The target is a winged helix-turn-helix transcriptional regulator from Actinomycetota.

Target sequence: MTDDALERVGTALADPTRRRILLVLLDRGAYPAELADALGAGRTNISNHLACLRGCGLVRATREGRQVRYELSSPRLAHALADLIDLELEVEQHHNDLDGRG

Starting nanobody, numbered sequentially along the chain: EVKLVESGGGLVQPGGSLRLSCAASGSGIILINMGWYRQTPGKQRDLVADILLTGIINYGDSVKGRFTISRDNTKNTVYLQMNSLKPEDTAVYYCYGKYTKYVEYWGQGTQVTVSS

Predicted structure:
């Protein structure tokens, strides 16, 4: 991964909504309306984040009639994100137990 | 490396309840999706329920309202509470989990039999 690619991924992951979008797309492709509904977020907000993710090269958009389906741009990205989540969630699970008190 | 171990299957009377559990074992792998499929002989596996790491849940139409899925992310374990069981719920229930949409793991299956 080039330094530029690391910067793009880092920028994308800095926002909580973009992280939640990527988690859904890690499971399956989705339409913007589905993402908005699933995440409890506004449609404009989701569309803006998808545009950012697309511009950064992390998601791809496929036209399906009047709708546009989004998915992660590559299997390599999917595996990288899953590996990061595995490390983060292992620490967060123990840390969340402590944080859940305060 | 990741192994899914189901428990809780068995024989139950119509109207009864069972609780299935499935634990993922392996070096700290967090599965983004965990759930249950079921299969009767000669048929395709059908989704029973799944639950994403985000808490998003899907149920198969035939079990909605009767089954409840939950997960404990600290234990990498998914649970299926099955209430109001019917003879048509008789099947082998398979735990499954996704690391990504490209990498899936399956349990060996547990028999659930609903018979008077």

All structures and outcomes here are computed predictions, and no binding has been measured.

## Step 1: Y99→D

The binder mutation Y99→D, in CDR3, is predicted to be harmful. Y99 rests against target A82 and hydrogen-bonds to D83 and to the backbone of both residues. With aspartate, the model finds no reliable pose, plausibly because a short, negative side chain now faces an acidic stretch of helix. The starting design remains the current lead.

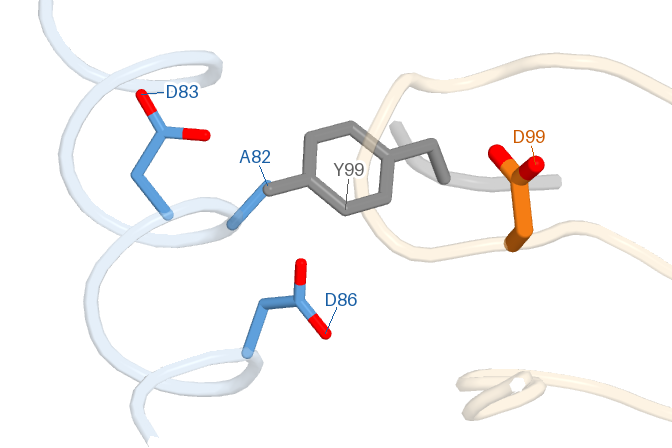
Y99→D beside target A82, D83 and D86, with the old side chain gray, the new one orange and target residues blue. In every panel, a dashed line is a polar contact in that particular model; some don't hold up in repeat predictions, and the text doesn't count them.

## Step 2: N33→L

In CDR1, N33→L underperforms in silico and is dropped. N33 touches target D27 and hydrogen-bonds to it, whereas the leucine variant cannot be placed with confidence. Leucine is similar in size but has no side-chain donor, so it probably leaves the carboxylate short of a partner.

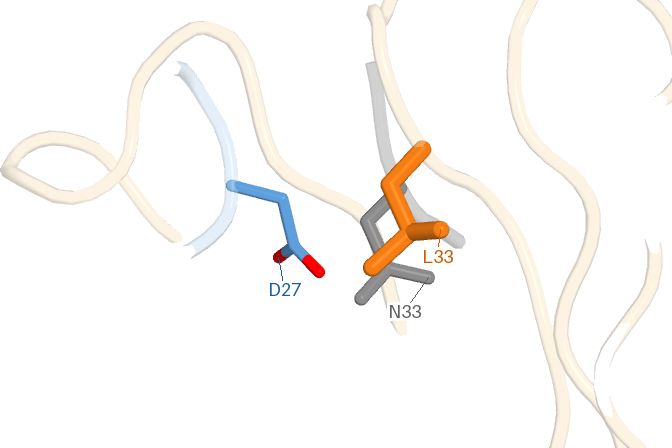
N33→L next to target D27.

## Step 3: Y99→R

Y99→R is predicted to be strongly beneficial. Arginine keeps the packing against target A82 and exchanges the tyrosine's hydrogen bonds for salt bridges to D83 and D86. A long, positive side chain appears to suit this acidic patch, which also fits the result with aspartate. This variant becomes the current lead.

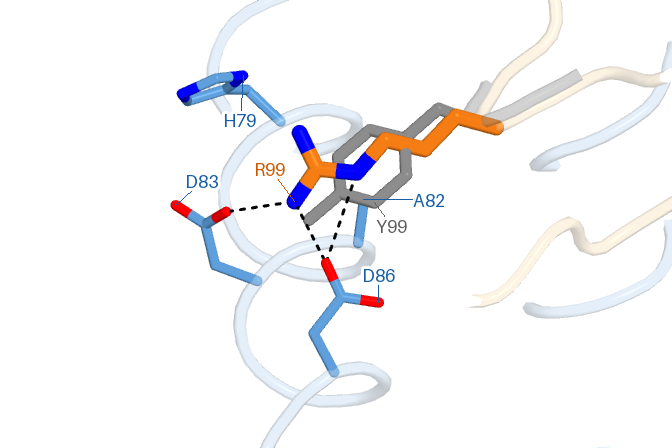
Y99→R among target H79, A82, D83 and D86.

## Step 4: I32→P and T100→S

Together, I32→P and T100→S are inferior to the current lead by the score. In CDR1, I32 covers target L26 and D27, but proline reaches only L26. In CDR3, T100 covers target L26 and A78, and serine likewise keeps only L26. Elsewhere, binder T54 gains target R20 while binder K101 loses D27. Thinner packing may explain the decline, though neither mutation is tested alone.

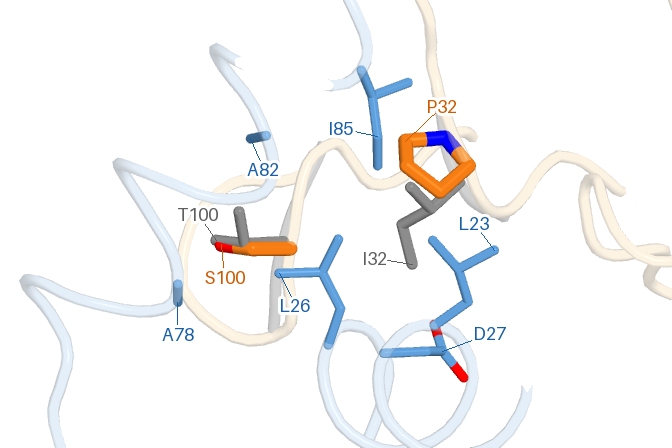
I32→P and T100→S near target L26, D27 and A78.

## Step 5: I56→S and T100→F

The pair I56→S and T100→F is predicted to be severely deleterious. In the current lead, I56 of CDR2 lies against target A38, and binder T100 against L26 and A78. The variant has no dependable pose. Serine may give up a hydrophobic contact, phenylalanine may be too bulky, or both.

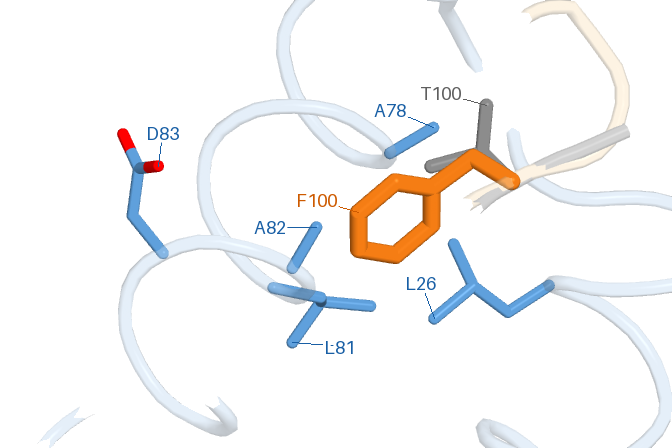
T100→F, with the variant laid onto the earlier pose, near target L26, A78, L81 and A82.

## Step 6: Y102→R

Y102→R, in CDR3, underperforms the current lead in silico. The tyrosine spans target P75 and A78, while arginine retains only P75. A broad ring probably covers these small nonpolar residues better than a flexible, charged chain does.

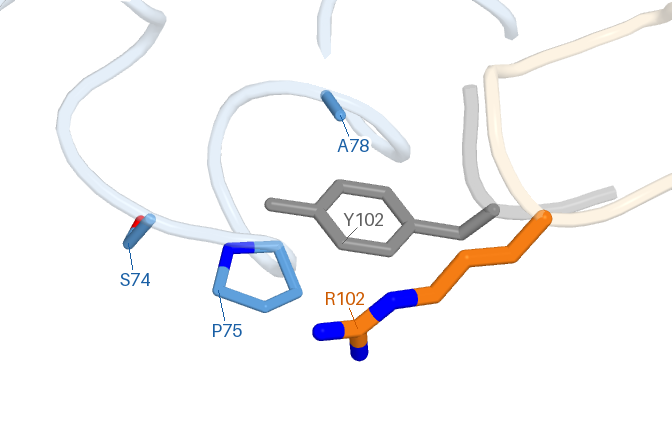
Y102→R beside target S74, P75 and A78.

## Step 7: R99→G

R99→G is predicted to be very harmful. Glycine removes the side chain that touches target A82 and pairs with D83 and D86, and no convincing complex emerges. This supports the inference that R99 is an anchor, and the arginine stays.

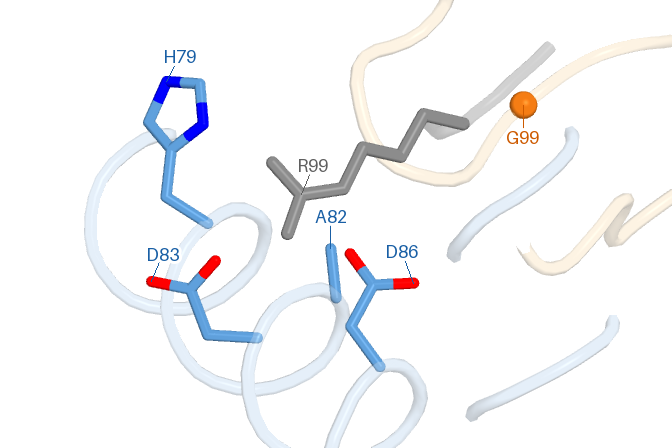
R99→G opposite target H79, A82, D83 and D86.

## Step 8: D50→K

By the score, D50→K is far inferior. D50, in CDR2, forms a salt bridge with R28 on a target loop, and the lysine variant has no reliable pose. Reversing the charge probably turns an attraction into a repulsion, so the useful charge depends on the local partner.

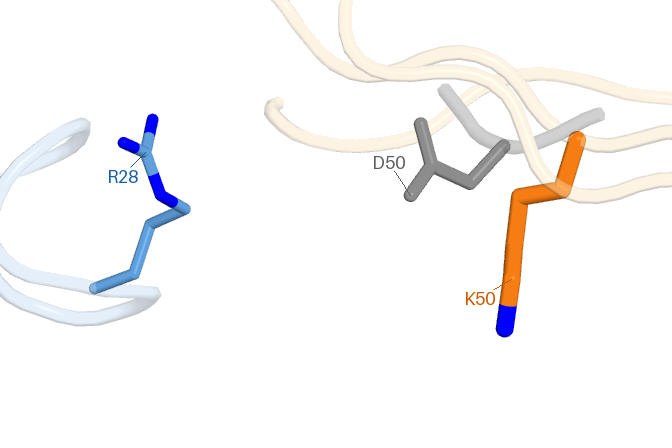
D50→K next to target R28.

## Step 9: I32→Y and N58→T

Combining I32→Y with N58→T underperforms by a wide margin in silico. I32 sits against target L26 and D27, whereas N58, in CDR2, only grazes target R28. The model cannot place the variant confidently. Crowding by the larger tyrosine is conceivable, but the two effects cannot be separated.

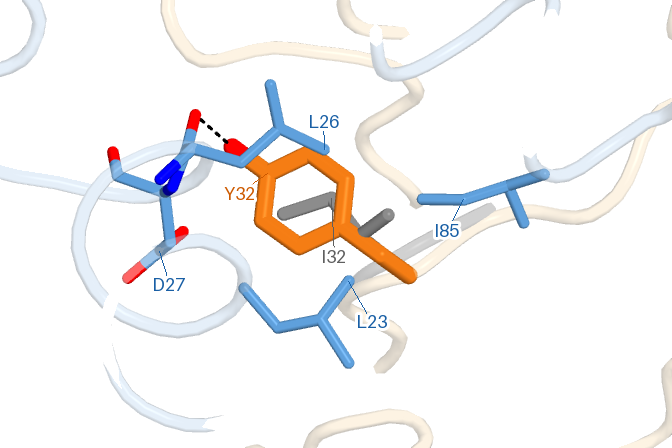
I32→Y among target L23, L26, D27 and I85.

## Step 10: Y102→M

Y102→M is predicted to be deleterious. The tyrosine's contacts with target P75 and A78 disappear, and methionine makes no lasting contact of its own. Since both a charged and a nonpolar flexible replacement fall short, the ring's shape seems to matter.

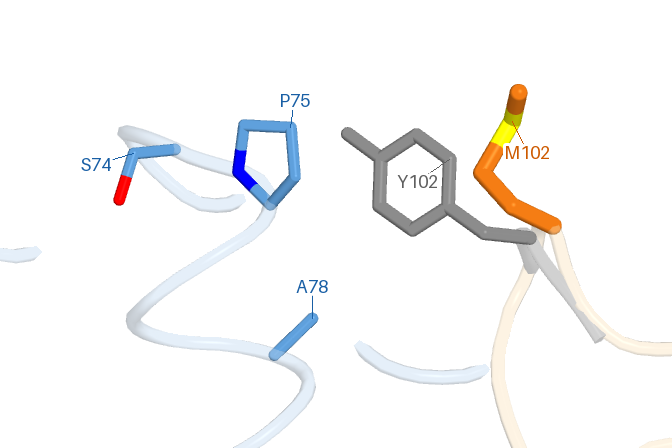
Y102→M beside target S74, P75 and A78.

## Step 11: I30→R and T100→N

I30→R with T100→N is predicted to be neutral, and the current lead is unchanged. In CDR1, R30 keeps the isoleucine's packing against target I85 and its backbone hydrogen bond to D86. Binder N100 still touches target L26 and A78 and adds a hydrogen bond to H79, while binder K101 loses its packing against D27. The gain and loss may offset each other.

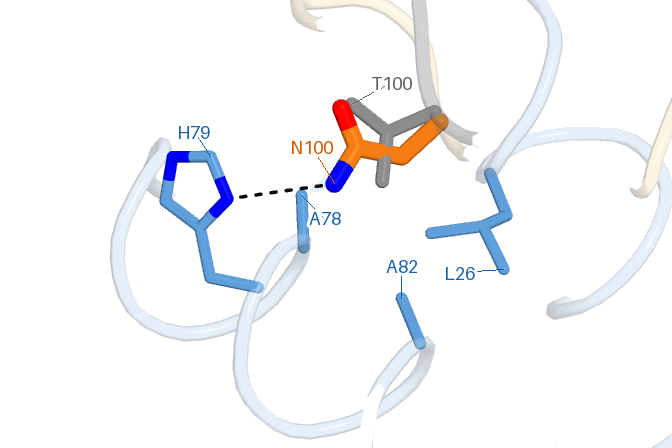
T100→N among target L26, A78, H79 and A82.

## Step 12: D50→E and K98→E

The variant with D50→E and K98→E is far inferior by the score. K98, in CDR3, forms a salt bridge with target D27 and a hydrogen bond to its backbone, although it also lies near the like-charged R28. Binder D50 pairs with that arginine. No trustworthy pose remains after the mutations. Repulsion between E98 and target D27 is a likely cause, but the longer E50 could also disturb its own salt bridge.

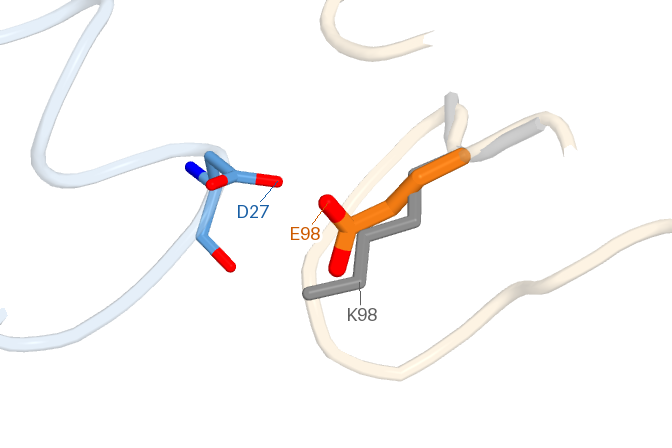
K98→E near target D27, with the variant laid onto the earlier pose.

## Step 13: I30→D and D50→Q

I30→D together with D50→Q is predicted to be highly deleterious. I30 contacts target I85 and D86, and binder D50 pairs with target R28, but the variant's placement is uncertain. Either mutation could be responsible, since the first brings a negative charge toward D86 and the second removes the charge facing R28.

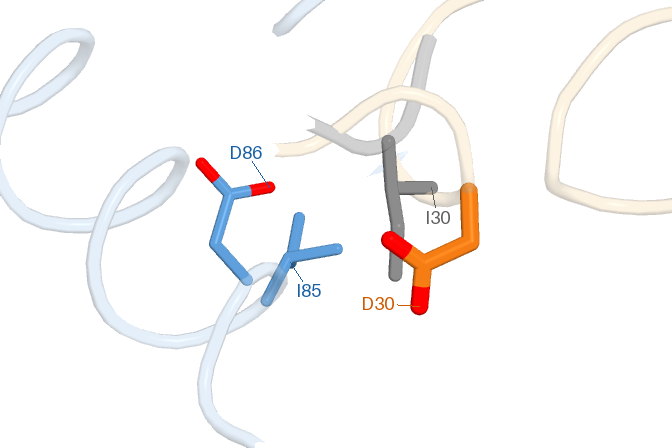
I30→D near target I85 and D86, with the variant laid onto the earlier pose.

## Step 14: I32→V and T54→I

The combination of I32→V and T54→I outperforms the current lead in silico. Valine preserves the contacts with target L26 and D27. In CDR2, T54 touches target L23, while isoleucine reaches both L23 and R20. Binder K101 loses its packing against D27. Broader nonpolar contact at position 54 is a reasonable explanation, though it is not isolated. Both mutations are carried forward.

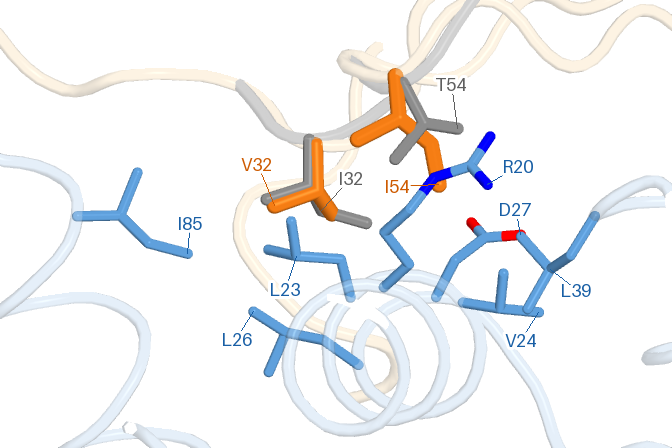
I32→V and T54→I along target R20, L23, L26 and D27.

## Step 15: I29→K and I30→R

In CDR1, I29→K with I30→R is predicted to be helpful, and both join the current lead. Position 29 only brushes target D86, before and after. R30 keeps the packing against target I85 and, in place of the backbone hydrogen bond to D86, bonds to the backbones of I85 and L87 and forms a salt bridge with E88.

These contacts suggest that arginine suits the target loop. However, the same mutation makes none of the new ones in step 11, so K29 or the other differences between the designs may matter.

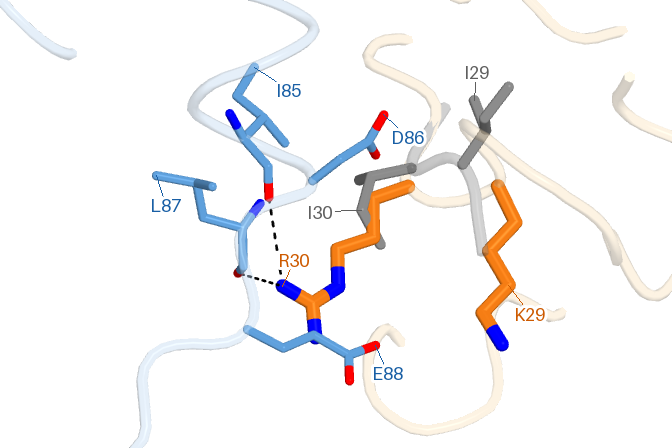
I29→K and I30→R beside target I85, D86, L87 and E88.

## Step 16: N33→G and L52→A

N33→G with L52→A underperforms badly in silico. N33 hydrogen-bonds to target D27, and L52, in CDR2, lies across target V24 and D27. Their small replacements hardly reach D27. Binder I54 and I56 pick up contact with V24, but this apparently cannot make up for stripping the surroundings of D27.

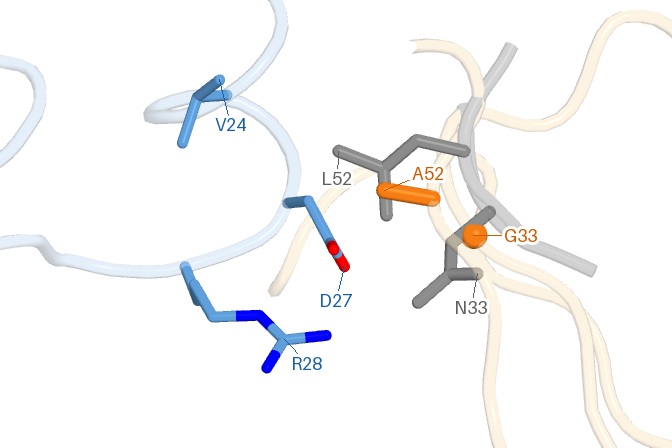
N33→G and L52→A near target V24, D27 and R28.

## Step 17: L53→I and T100→I

L53→I with T100→I is predicted to be harmless but brings no clear gain, so neither is kept. Either residue at position 53 only skims target I85. Binder I100 adds target H79 to the threonine's contacts with L26 and A78. Binder R30 and K98 gain packing against target D86 and D27 respectively, while binder Y102 loses A78. Extra contacts alone need not improve a design.

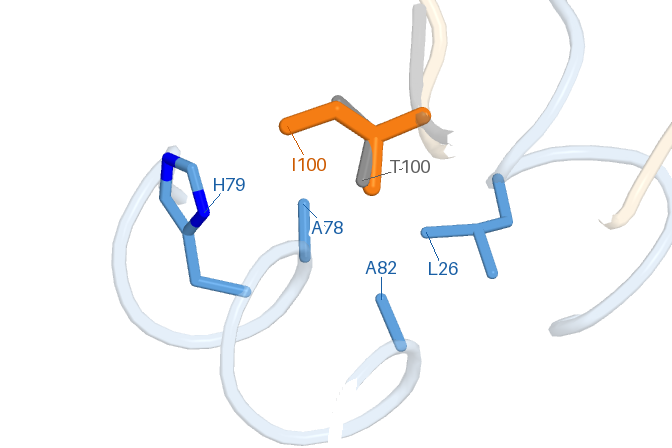
T100→I among target L26, A78, H79 and A82.

## Step 18: L52→D and I54→Y

Paired, L52→D and I54→Y are inferior by the score. D52 gains a salt bridge to target R28, but gives up the leucine's packing against V24 and D27 and sits near the negative charge of D27. Binder Y54 keeps target R20 and L23 and adds V24 and L39, while binder R30 loses its packing against I85. The cost at position 52 may outweigh the added contacts, although the tyrosine's own effect is unknown.

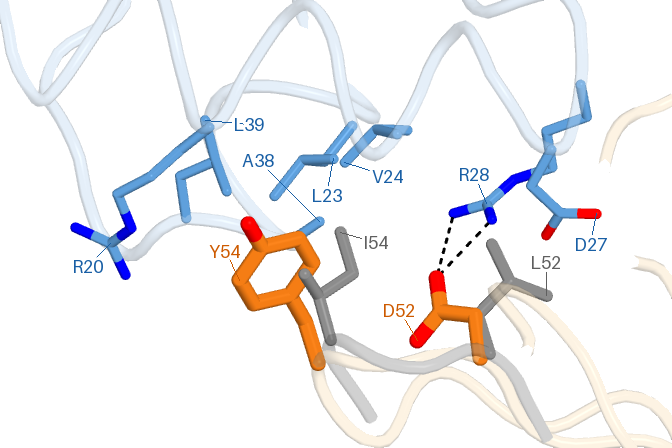
L52→D and I54→Y, with the old binder laid onto the new pose, near target R20, L23, V24, D27, R28 and L39.

## Step 19: V32→Y and L52→M

V32→Y with L52→M is predicted to be very harmful. Y32 still touches target L26 and D27, M52 still touches target V24 and D27, and binder K101 regains packing against D27. The contacts do not explain the result, and the current lead stands.

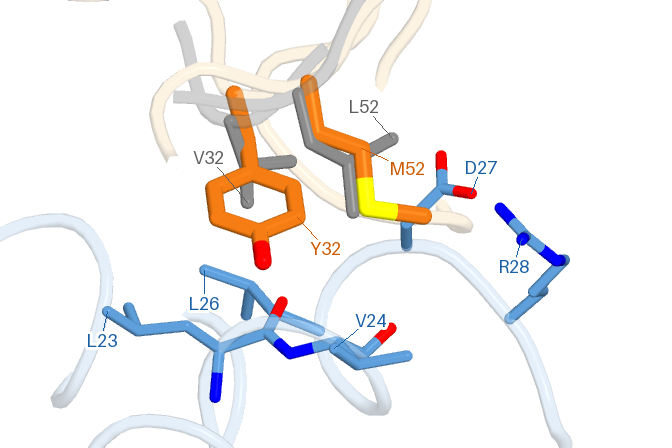
V32→Y and L52→M around target V24, L26 and D27.

## What the target wants from a binder

The best design overall comes from step 15 and is far superior to the start by the score, with a confidently modelled interface. It carries I29→K, I30→R, I32→V, T54→I and Y99→R.

Final sequence: EVKLVESGGGLVQPGGSLRLSCAASGSGKRLVNMGWYRQTPGKQRDLVADILLIGIINYGDSVKGRFTISRDNTKNTVYLQMNSLKPEDTAVYYCYGKRTKYVEYWGQGTQVTVSS

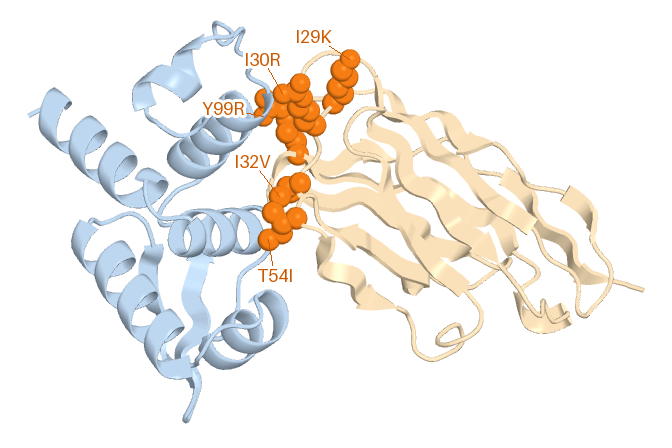
The final complex, with the target pale blue, the binder pale orange and the side chains that differ from the start as orange spheres.

The predictions favor charges matched to their local partners. The clearest cases are binder R99 against target D83 and D86, and binder D50 against target R28. Binder R30, introduced alongside K29, reaches target E88. Target D27 is held by the amide of binder N33 and the positive charge of K98. Binder K101 pairs with target E71 and bonds to the backbone of L26, though it is never varied.

Around these polar contacts, the predictions favor moderate aliphatic side chains: binder V32 on target L26 and D27, L52 on V24 and D27, I54 on R20 and L23, and I56 on A38. They also prefer the ring of binder Y102 over target P75 and A78. Binder position 100 appears to accept threonine, asparagine or isoleucine.

The models disfavor aspartate or glycine at binder position 99, lysine at 50, leucine at 33 and flexible chains at 102. With less certainty, because the mutations come in pairs, they also argue against acids facing target D27 or D86, against cutting packing residues down to alanine or serine, and against aromatic rings at binder positions 32 and 100.